# Single changes to a nanobody modelled against a DUF4625 protein

The target was a DUF4625 domain-containing protein from Bacteroidota, and the sequence used may represent one domain of it. The site comprised two strand segments and neighbouring loops, with a mixture of hydrophobic, aromatic and acidic side chains. All structures and binding effects described here were computed, not measured.

Target sequence: MKKLLLFIFVLGAVNMACTDRDDDPTAVNIRIKNSSTIQFDEVVVGDEEHLYEDLAQDSFSEYKEYEMAYRYAYIRITSGEESFVLQPIDFVGEEELPFGLYTYDLNLTEEGEVTLEFVID

Starting nanobody (VHH, 121 residues): QVQLVESGGGLVQAGGSLRLSCTASGYTSGIYAMAWYRQAPGKERELVAAIYSNGDARYADSVKGRFTISRDNTKNTVSLQMDSLKPEDTAVYYCNALRSVYGSGDTEEFWGQGTQVTVSS

Co-folded model of the target and the binder:
């Protein structure tokens, strides 16, 4: 009886500490940075079609949660009537990103190539 | 209208080195990634190494630390330096390139004819 009550009290205290985890990510969180010279009206990421909208030059999107993501992803950028695509080269057995906060920093070359700089936030 | 021509294949002893080269010709504007694949008899073609136009290079786990991919954009050439070669590296090696089509959201893929690498014990 005495040991059980003490155990419940300790679990309660640990549970209170666990509720203060605002800076301890529980998912893979990815935002977009537009480092190009054009407006991104839409950015689609990956097979699950995460959609980011209305990204001005030098701006960041909000973070979105992913069940699974990698350092590279399929990217489609739409600006007006134009589209630009990064089709990544996928390696077998590539490691999933651990839980955390990340940025896909996107740019465009003059030839219309999408470049991705992967950033750990 | 991109042609890829590989060179540098041949016979080498285990522990030796070989350098493959691949030159892209024709309309090469918009090539954003180049890669080497290999296929051994009775096996599936596998990705060995890739390099993006920003210089970011990726490798299969089986070749990390032994192979180095590099790209000379002024000559549209990708090279694969293969050191510490093993008999299991014996395969036909294929050059691959991915090109963006400006503004349309399309990508195009090109393949070379392949070059044989044989590593004897």
């Amino acid at each position: 009886m005495k040991k059980l009550l003490l155990f419940i009290f300790v679990l309660g205290a640990v549970n209170m500490a666990c509720t203060d985890r605002d800076d301890d990510p529980t998912a893979v969180n990815i935002r977009i940075k537009n480092s190009s010279t054009i407006q991104f009206d839409e950015v689609v990421v990956g097979d699950e079609e995460h959609l980011y909208e209305d990204l001005a030059q030098d701006s960041f999107s909000e973070y979105k949660e992913y069940e699974m993501a990698y350092r590279y992803a399929y990217i489609r950028i739409t600006s007006g009537e134009e589209s630009f695509v990064l089709q990544p080269i996928d390696f077998v057995g590539e490691e999933e990103l651990p839980f955390g906060l990340y940025t896909y920093d996107l740019n465009l070359t003059e030839e219309g190539e999408v470049t991705l700089e992967f950033v750990i936030d | 209208q991109v042609q890829l021509v590989e060179s540098g294949g041949g016979l080498v002893q285990a522990g030796g080195s070989l350098r493959l080269s691949c030159t892209a010709s024709g309309y090469t504007s918009g090539i954003y990634a180049m890669a080497w694949y290999r296929q051994a008899p009775g096996k599936e073609r596998e990705l060995v190494a890739a390099i993006y136009s920003n210089g970011d290079a990726r490798y299969a786990d089986s070749v990390k630390g032994r192979f180095t991919i590099s790209r000379d954009n002024t000559k549209n050439t990708v090279s694969l330096q293969m050191d510490s070669l093993k008999p299991e590296d014996t395969a036909v090696y294929y050059c691959n390139a991915l090109r963006s089509v400006y503004g349309s959201g399309d990508t195009e893929e090109f393949w070379g004819q392949g070059t044989q690498v044989t590593v004897s014990s």

Numbering runs sequentially along each chain and follows no antibody scheme. The target's strand segments were Glu82 to Leu86 and Gly112 to Leu116, and its loops contributed residues including Arg71, Tyr72, Gln87, Ile89, Phe91 and Glu94. A script chose the changes, and each variant was compared with its parent, the best design up to that point.

## CDR1 and the surface around target Gln87

The predicted interaction between the target and the Y32Q variant benefited. In CDR1, Tyr32 had rested against target Leu86, Gln87 and Glu113 and hydrogen bonded to the backbone of Gln87. Gln32 kept that bond and the packing on Leu86 and Glu113, and also bonded to the backbone of target Val85. A glutamine amide can both donate and accept hydrogen bonds, which probably suited this exposed backbone. Elsewhere, binder Ile31, Asn54 and Leu98 gained contacts with target Glu113, Thr115 and Gln87, respectively. Y32Q became the parent.

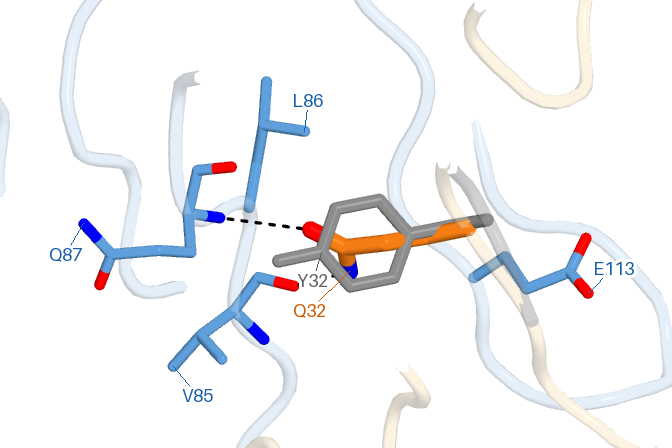
Y32Q beside target Val85, Leu86, Gln87 and Glu113, with the old side chain in gray, the new one in orange and target residues in blue. In every panel, a dashed line is a polar contact in that particular model; some don't hold up in repeat predictions, and the text doesn't count them.

In comparison to this parent, the binder carrying L98R showed a loss of predicted affinity. Leu98, in CDR3, had lain against target Gln87 and Ile89. Arginine retained Ile89 and hydrogen bonded to the backbone of target Pro88, which binder Tyr52 now also touched, but it gave up Gln87. The new bond may not have repaid the cost of placing a charge beside a hydrophobic residue.

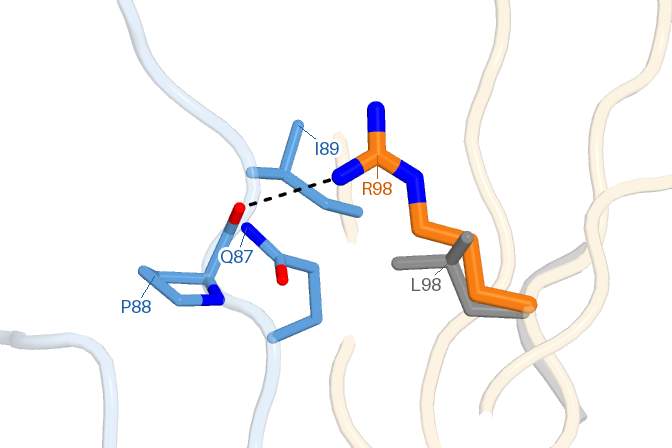
L98R with target Gln87, Pro88 and Ile89.

## CDR2 near target Phe91

With Y59L, the nanobody was expected to bind about as tightly as the parent. Tyrosine and leucine at this CDR2 position both only grazed target Phe91, so the side chain appeared to contribute little. The change was not kept.

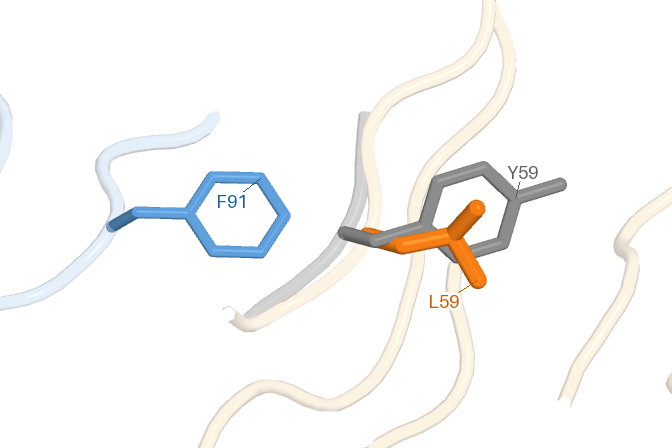
Y59L near target Phe91.

## The CDR3 backbone and the CDR2 contact with Tyr72

The modelled interaction with the G103T variant suffered greatly. In the parent, CDR3 residues Gly103, Ser104 and Gly105 formed main-chain hydrogen bonds with target Ser83. Thr103 made no lasting contact, and the Ser104 bond disappeared too. New contacts from binder Ser100 to the target Val85 backbone and from binder Thr107 to target Gln87 did not compensate. Glycine permits backbone angles and close approaches that other residues resist, and the loop may have relied on this.

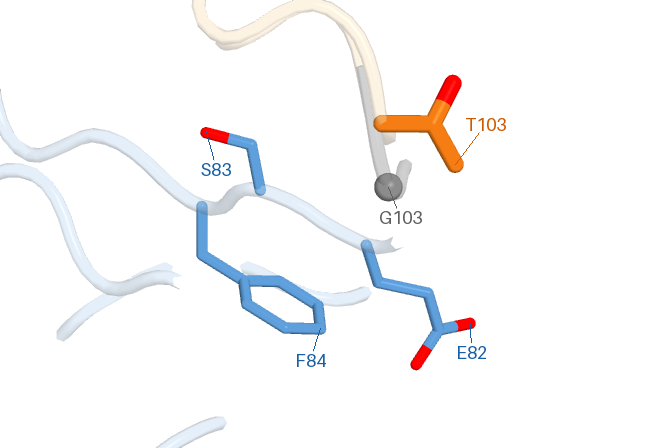
G103T beside target Glu82, Ser83 and Phe84.

Relative to the parent, D56E lowered the computed affinity. Like Asp56 in CDR2, Glu56 formed a salt bridge with target Arg71 and both hydrogen bonded to and packed against target Tyr72. The contacts therefore did not explain the loss, although a longer, more flexible side chain may cost more to hold in place.

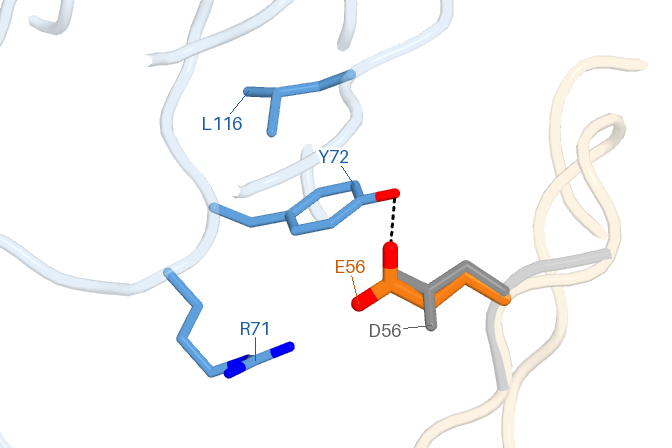
D56E with target Arg71, Tyr72 and Leu116.

## CDR3 along the Glu82 to Leu86 strand

With T107G, the nanobody was predicted to bind far more loosely. Thr107 in CDR3 had rested on target Val85, and the glycine variant could not be placed reliably on the target. Removing the side chain presumably took away that packing and made the loop more mobile.

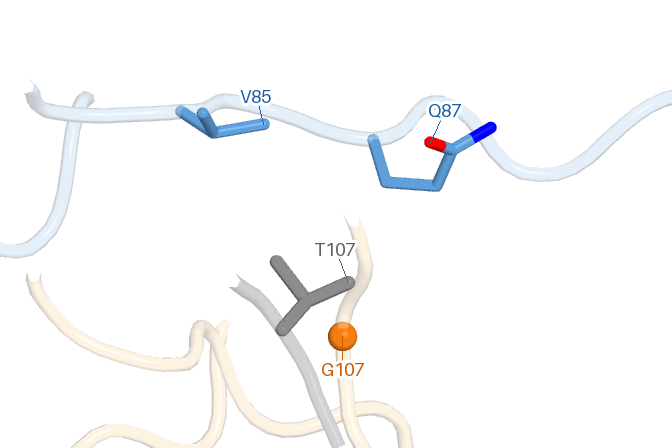
T107G with target Val85 and Gln87.

The predicted interaction with the G103S variant also deteriorated sharply. Ser103 preserved the main-chain bond to target Ser83, and binder Ser100 gained a bond to the target Val85 backbone, so the contacts offered no explanation. Together with the threonine result, this suggested that even a small side chain strained the loop here.

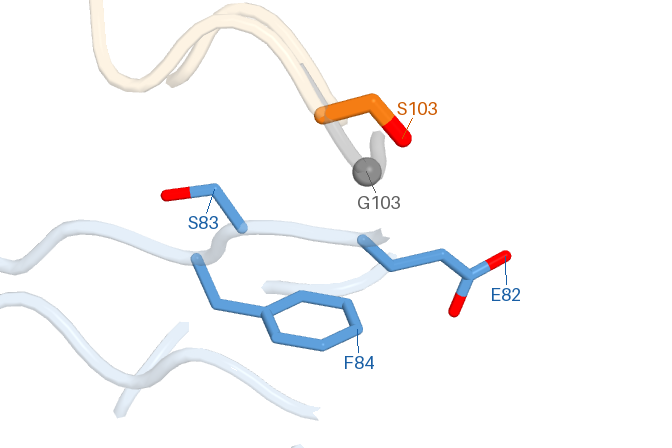
G103S beside target Glu82, Ser83 and Phe84.

Compared with the parent, the binder carrying Y102H showed a large loss of modelled affinity. Tyr102 in CDR3 had lain against target Phe84, Glu111 and Gly112. Histidine kept Phe84 and hydrogen bonded to target Glu82, but no longer reached the other two. Binder Arg58 also lost its proximity to the like-charged target Arg71. The larger tyrosine ring probably mattered because it spanned both strand segments.

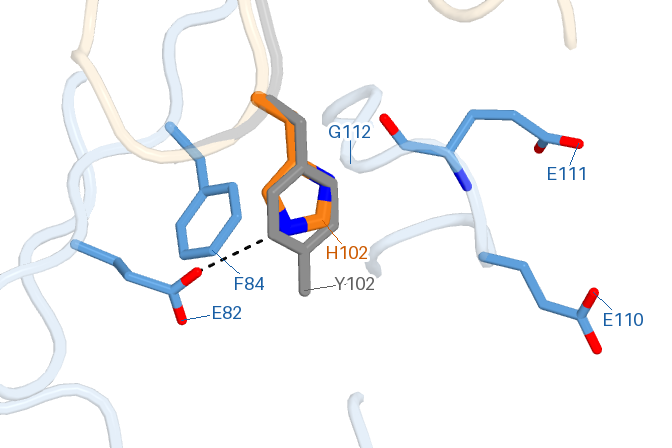
Y102H among target Glu82, Phe84, Glu110, Glu111 and Gly112.

## CDR2 against the target loops

With D56I, binding was expected to be looser than in the parent. Isoleucine still packed against target Tyr72 but could form neither the hydrogen bond to it nor the salt bridge with target Arg71. The close approach of binder Arg58 to Arg71 also disappeared, without rescuing the variant. Since glutamate had lost ground too, the position appeared to favor aspartate's combination of short reach and polarity.

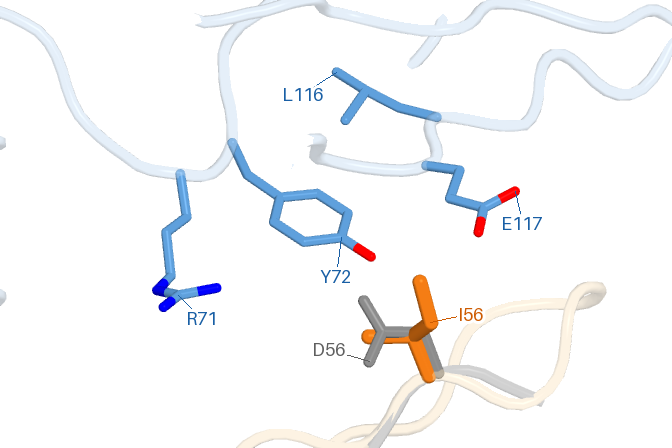
D56I with target Arg71, Tyr72, Leu116 and Glu117.

The computed interaction with the Y52L variant suffered heavily. Tyr52 in CDR2 had packed against target Tyr72 and Leu86 while hydrogen bonding to the backbone of target Ile89. With leucine, no dependable binding arrangement emerged. Leucine lacks both the ring and the hydroxyl, and this variant could not show which mattered more.

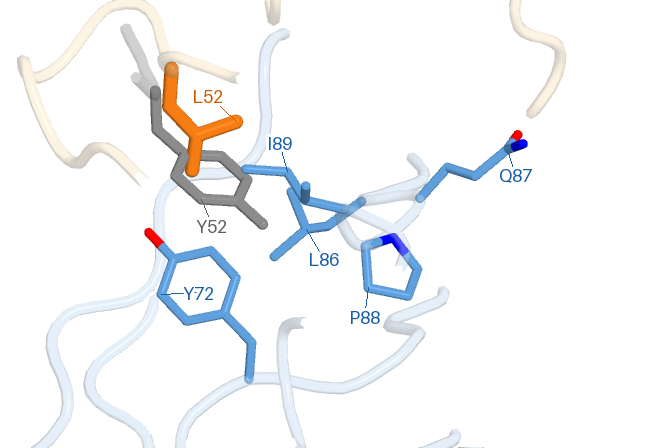
Y52L with target Tyr72, Leu86, Gln87, Pro88 and Ile89.

In comparison to the parent, R58N reduced the predicted affinity. Arg58 in CDR2 had packed on target Phe91 and formed a salt bridge with target Glu94, while sitting near target Arg71. Asparagine retained only the Phe91 contact. The salt bridge was apparently worth more than relief from the neighbouring positive charge.

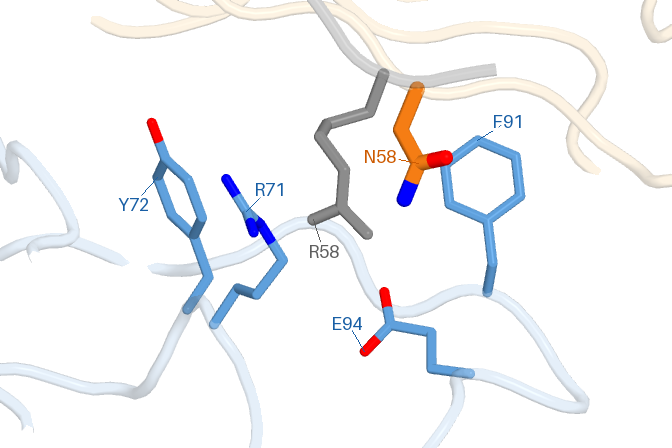
R58N among target Arg71, Tyr72, Phe91 and Glu94.

## CDR3 and CDR1 from target Ser83 to Gln87

With G103N, the nanobody was modelled as binding far more loosely. Asn103 touched target Glu82 and bonded to the Ser83 backbone, while binder Tyr102 gained a bond to Glu82 and binder Thr107 reached target Gln87. However, binder Ser104 and Gly105 lost their main-chain bonds to Ser83. Threonine, serine and asparagine had thus all caused large losses despite differing contacts, which pointed to a need for glycine's shape or flexibility.

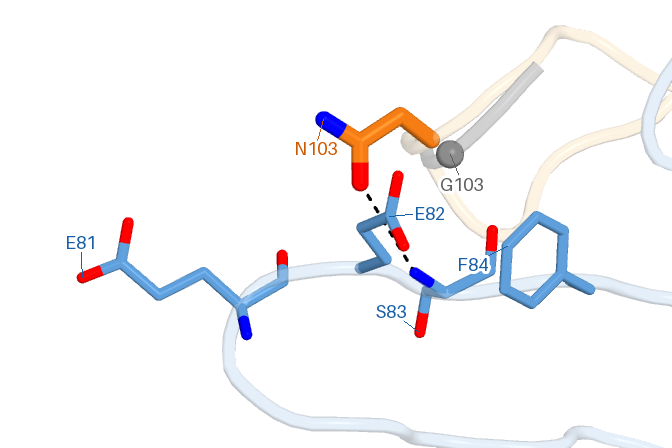
G103N beside target Glu81, Glu82, Ser83 and Phe84.

The predicted interaction with the Q32N variant suffered. Asn32 retained packing on target Glu113 but lost Leu86 and the backbone bonds to Val85 and Gln87, although binder Thr107 gained contact with Gln87. Asparagine carries the same amide on a chain one carbon shorter, so glutamine's advantage probably depended on reach as well as chemistry.

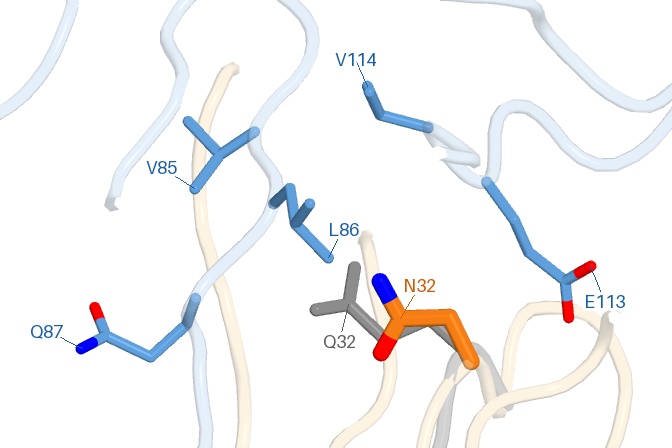
Q32N with target Val85, Leu86, Gln87, Glu113 and Val114.

Against the parent, the binder carrying S104P showed a steep fall in computed affinity. Ser104 had joined the CDR3 main-chain pairing with target Ser83, whereas the proline variant yielded no trustworthy placement. Proline lacks a backbone NH and restricts the chain's angles, either of which could have disrupted the pairing.

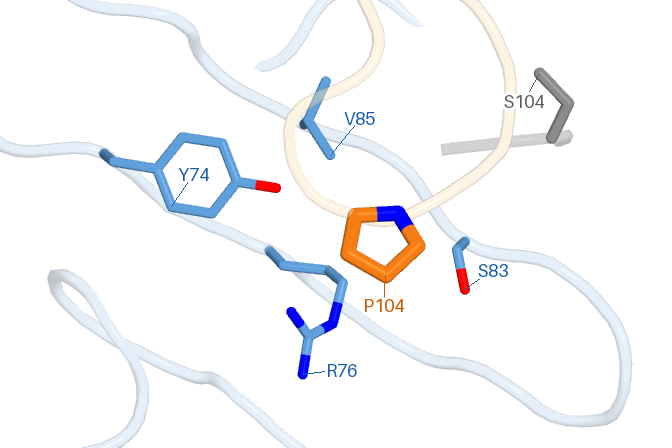
S104P overlaid on the parent's pose, with target Tyr74, Arg76, Ser83 and Val85.

With T107I, the nanobody was predicted to bind more tightly. Ile107 kept threonine's packing on target Val85 and extended it to target Gln87. Isoleucine is branched like threonine but larger and nonpolar, and probably covered this surface better, consistent with the loss seen for glycine. The change was kept.

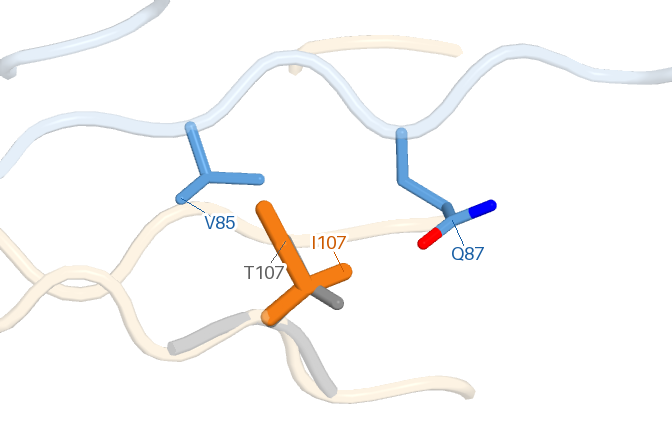
T107I with target Val85 and Gln87.

## The resulting interface

The best design carried Y32Q/T107I and was predicted to bind far better than the starting nanobody, with a confidently modelled interface.

Final sequence: QVQLVESGGGLVQAGGSLRLSCTASGYTSGIQAMAWYRQAPGKERELVAAIYSNGDARYADSVKGRFTISRDNTKNTVSLQMDSLKPEDTAVYYCNALRSVYGSGDIEEFWGQGTQVTVSS

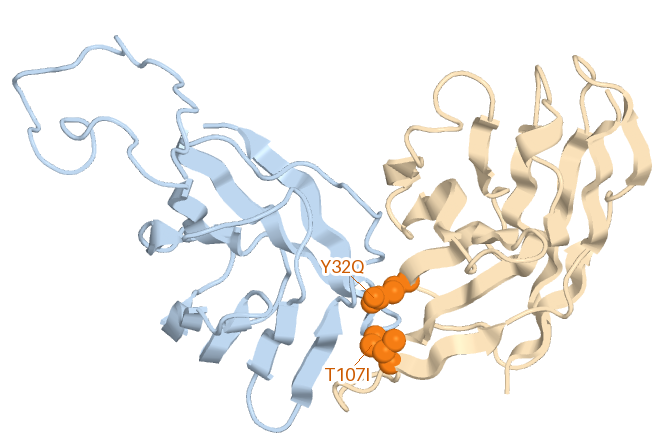
The final complex, with the target in pale blue, the binder in pale orange and the side chains that differ from the start as orange spheres.

The predictions favored a CDR3 whose backbone paired with target Ser83, with glycine at binder position 103 and no proline at 104. On either side, they favored tyrosine at 102, spanning target Phe84, Glu111 and Gly112, and a branched hydrophobic residue at 107, over target Val85 and Gln87. In CDR1, glutamine at 32 had the length and polarity to engage the target backbone at Val85 and Gln87.

In CDR2, the preferred residues were tyrosine at 52 against target Tyr72, Leu86 and Ile89, arginine at 58 for target Glu94, and aspartate at 56, which in the final model still bonded to Tyr72 but no longer bridged to Arg71. Position 59 tolerated leucine. Target Ile89 and Phe91 were covered largely by nonpolar residues: binder Leu98, which was preferred over arginine, and the untested Ala33, Leu47, Ala50 and Ala60. Overall, the predictions argued against shrinking either interface tyrosine, removing the side chain at 107, or disturbing the CDR3 backbone, even where new polar contacts appeared in exchange.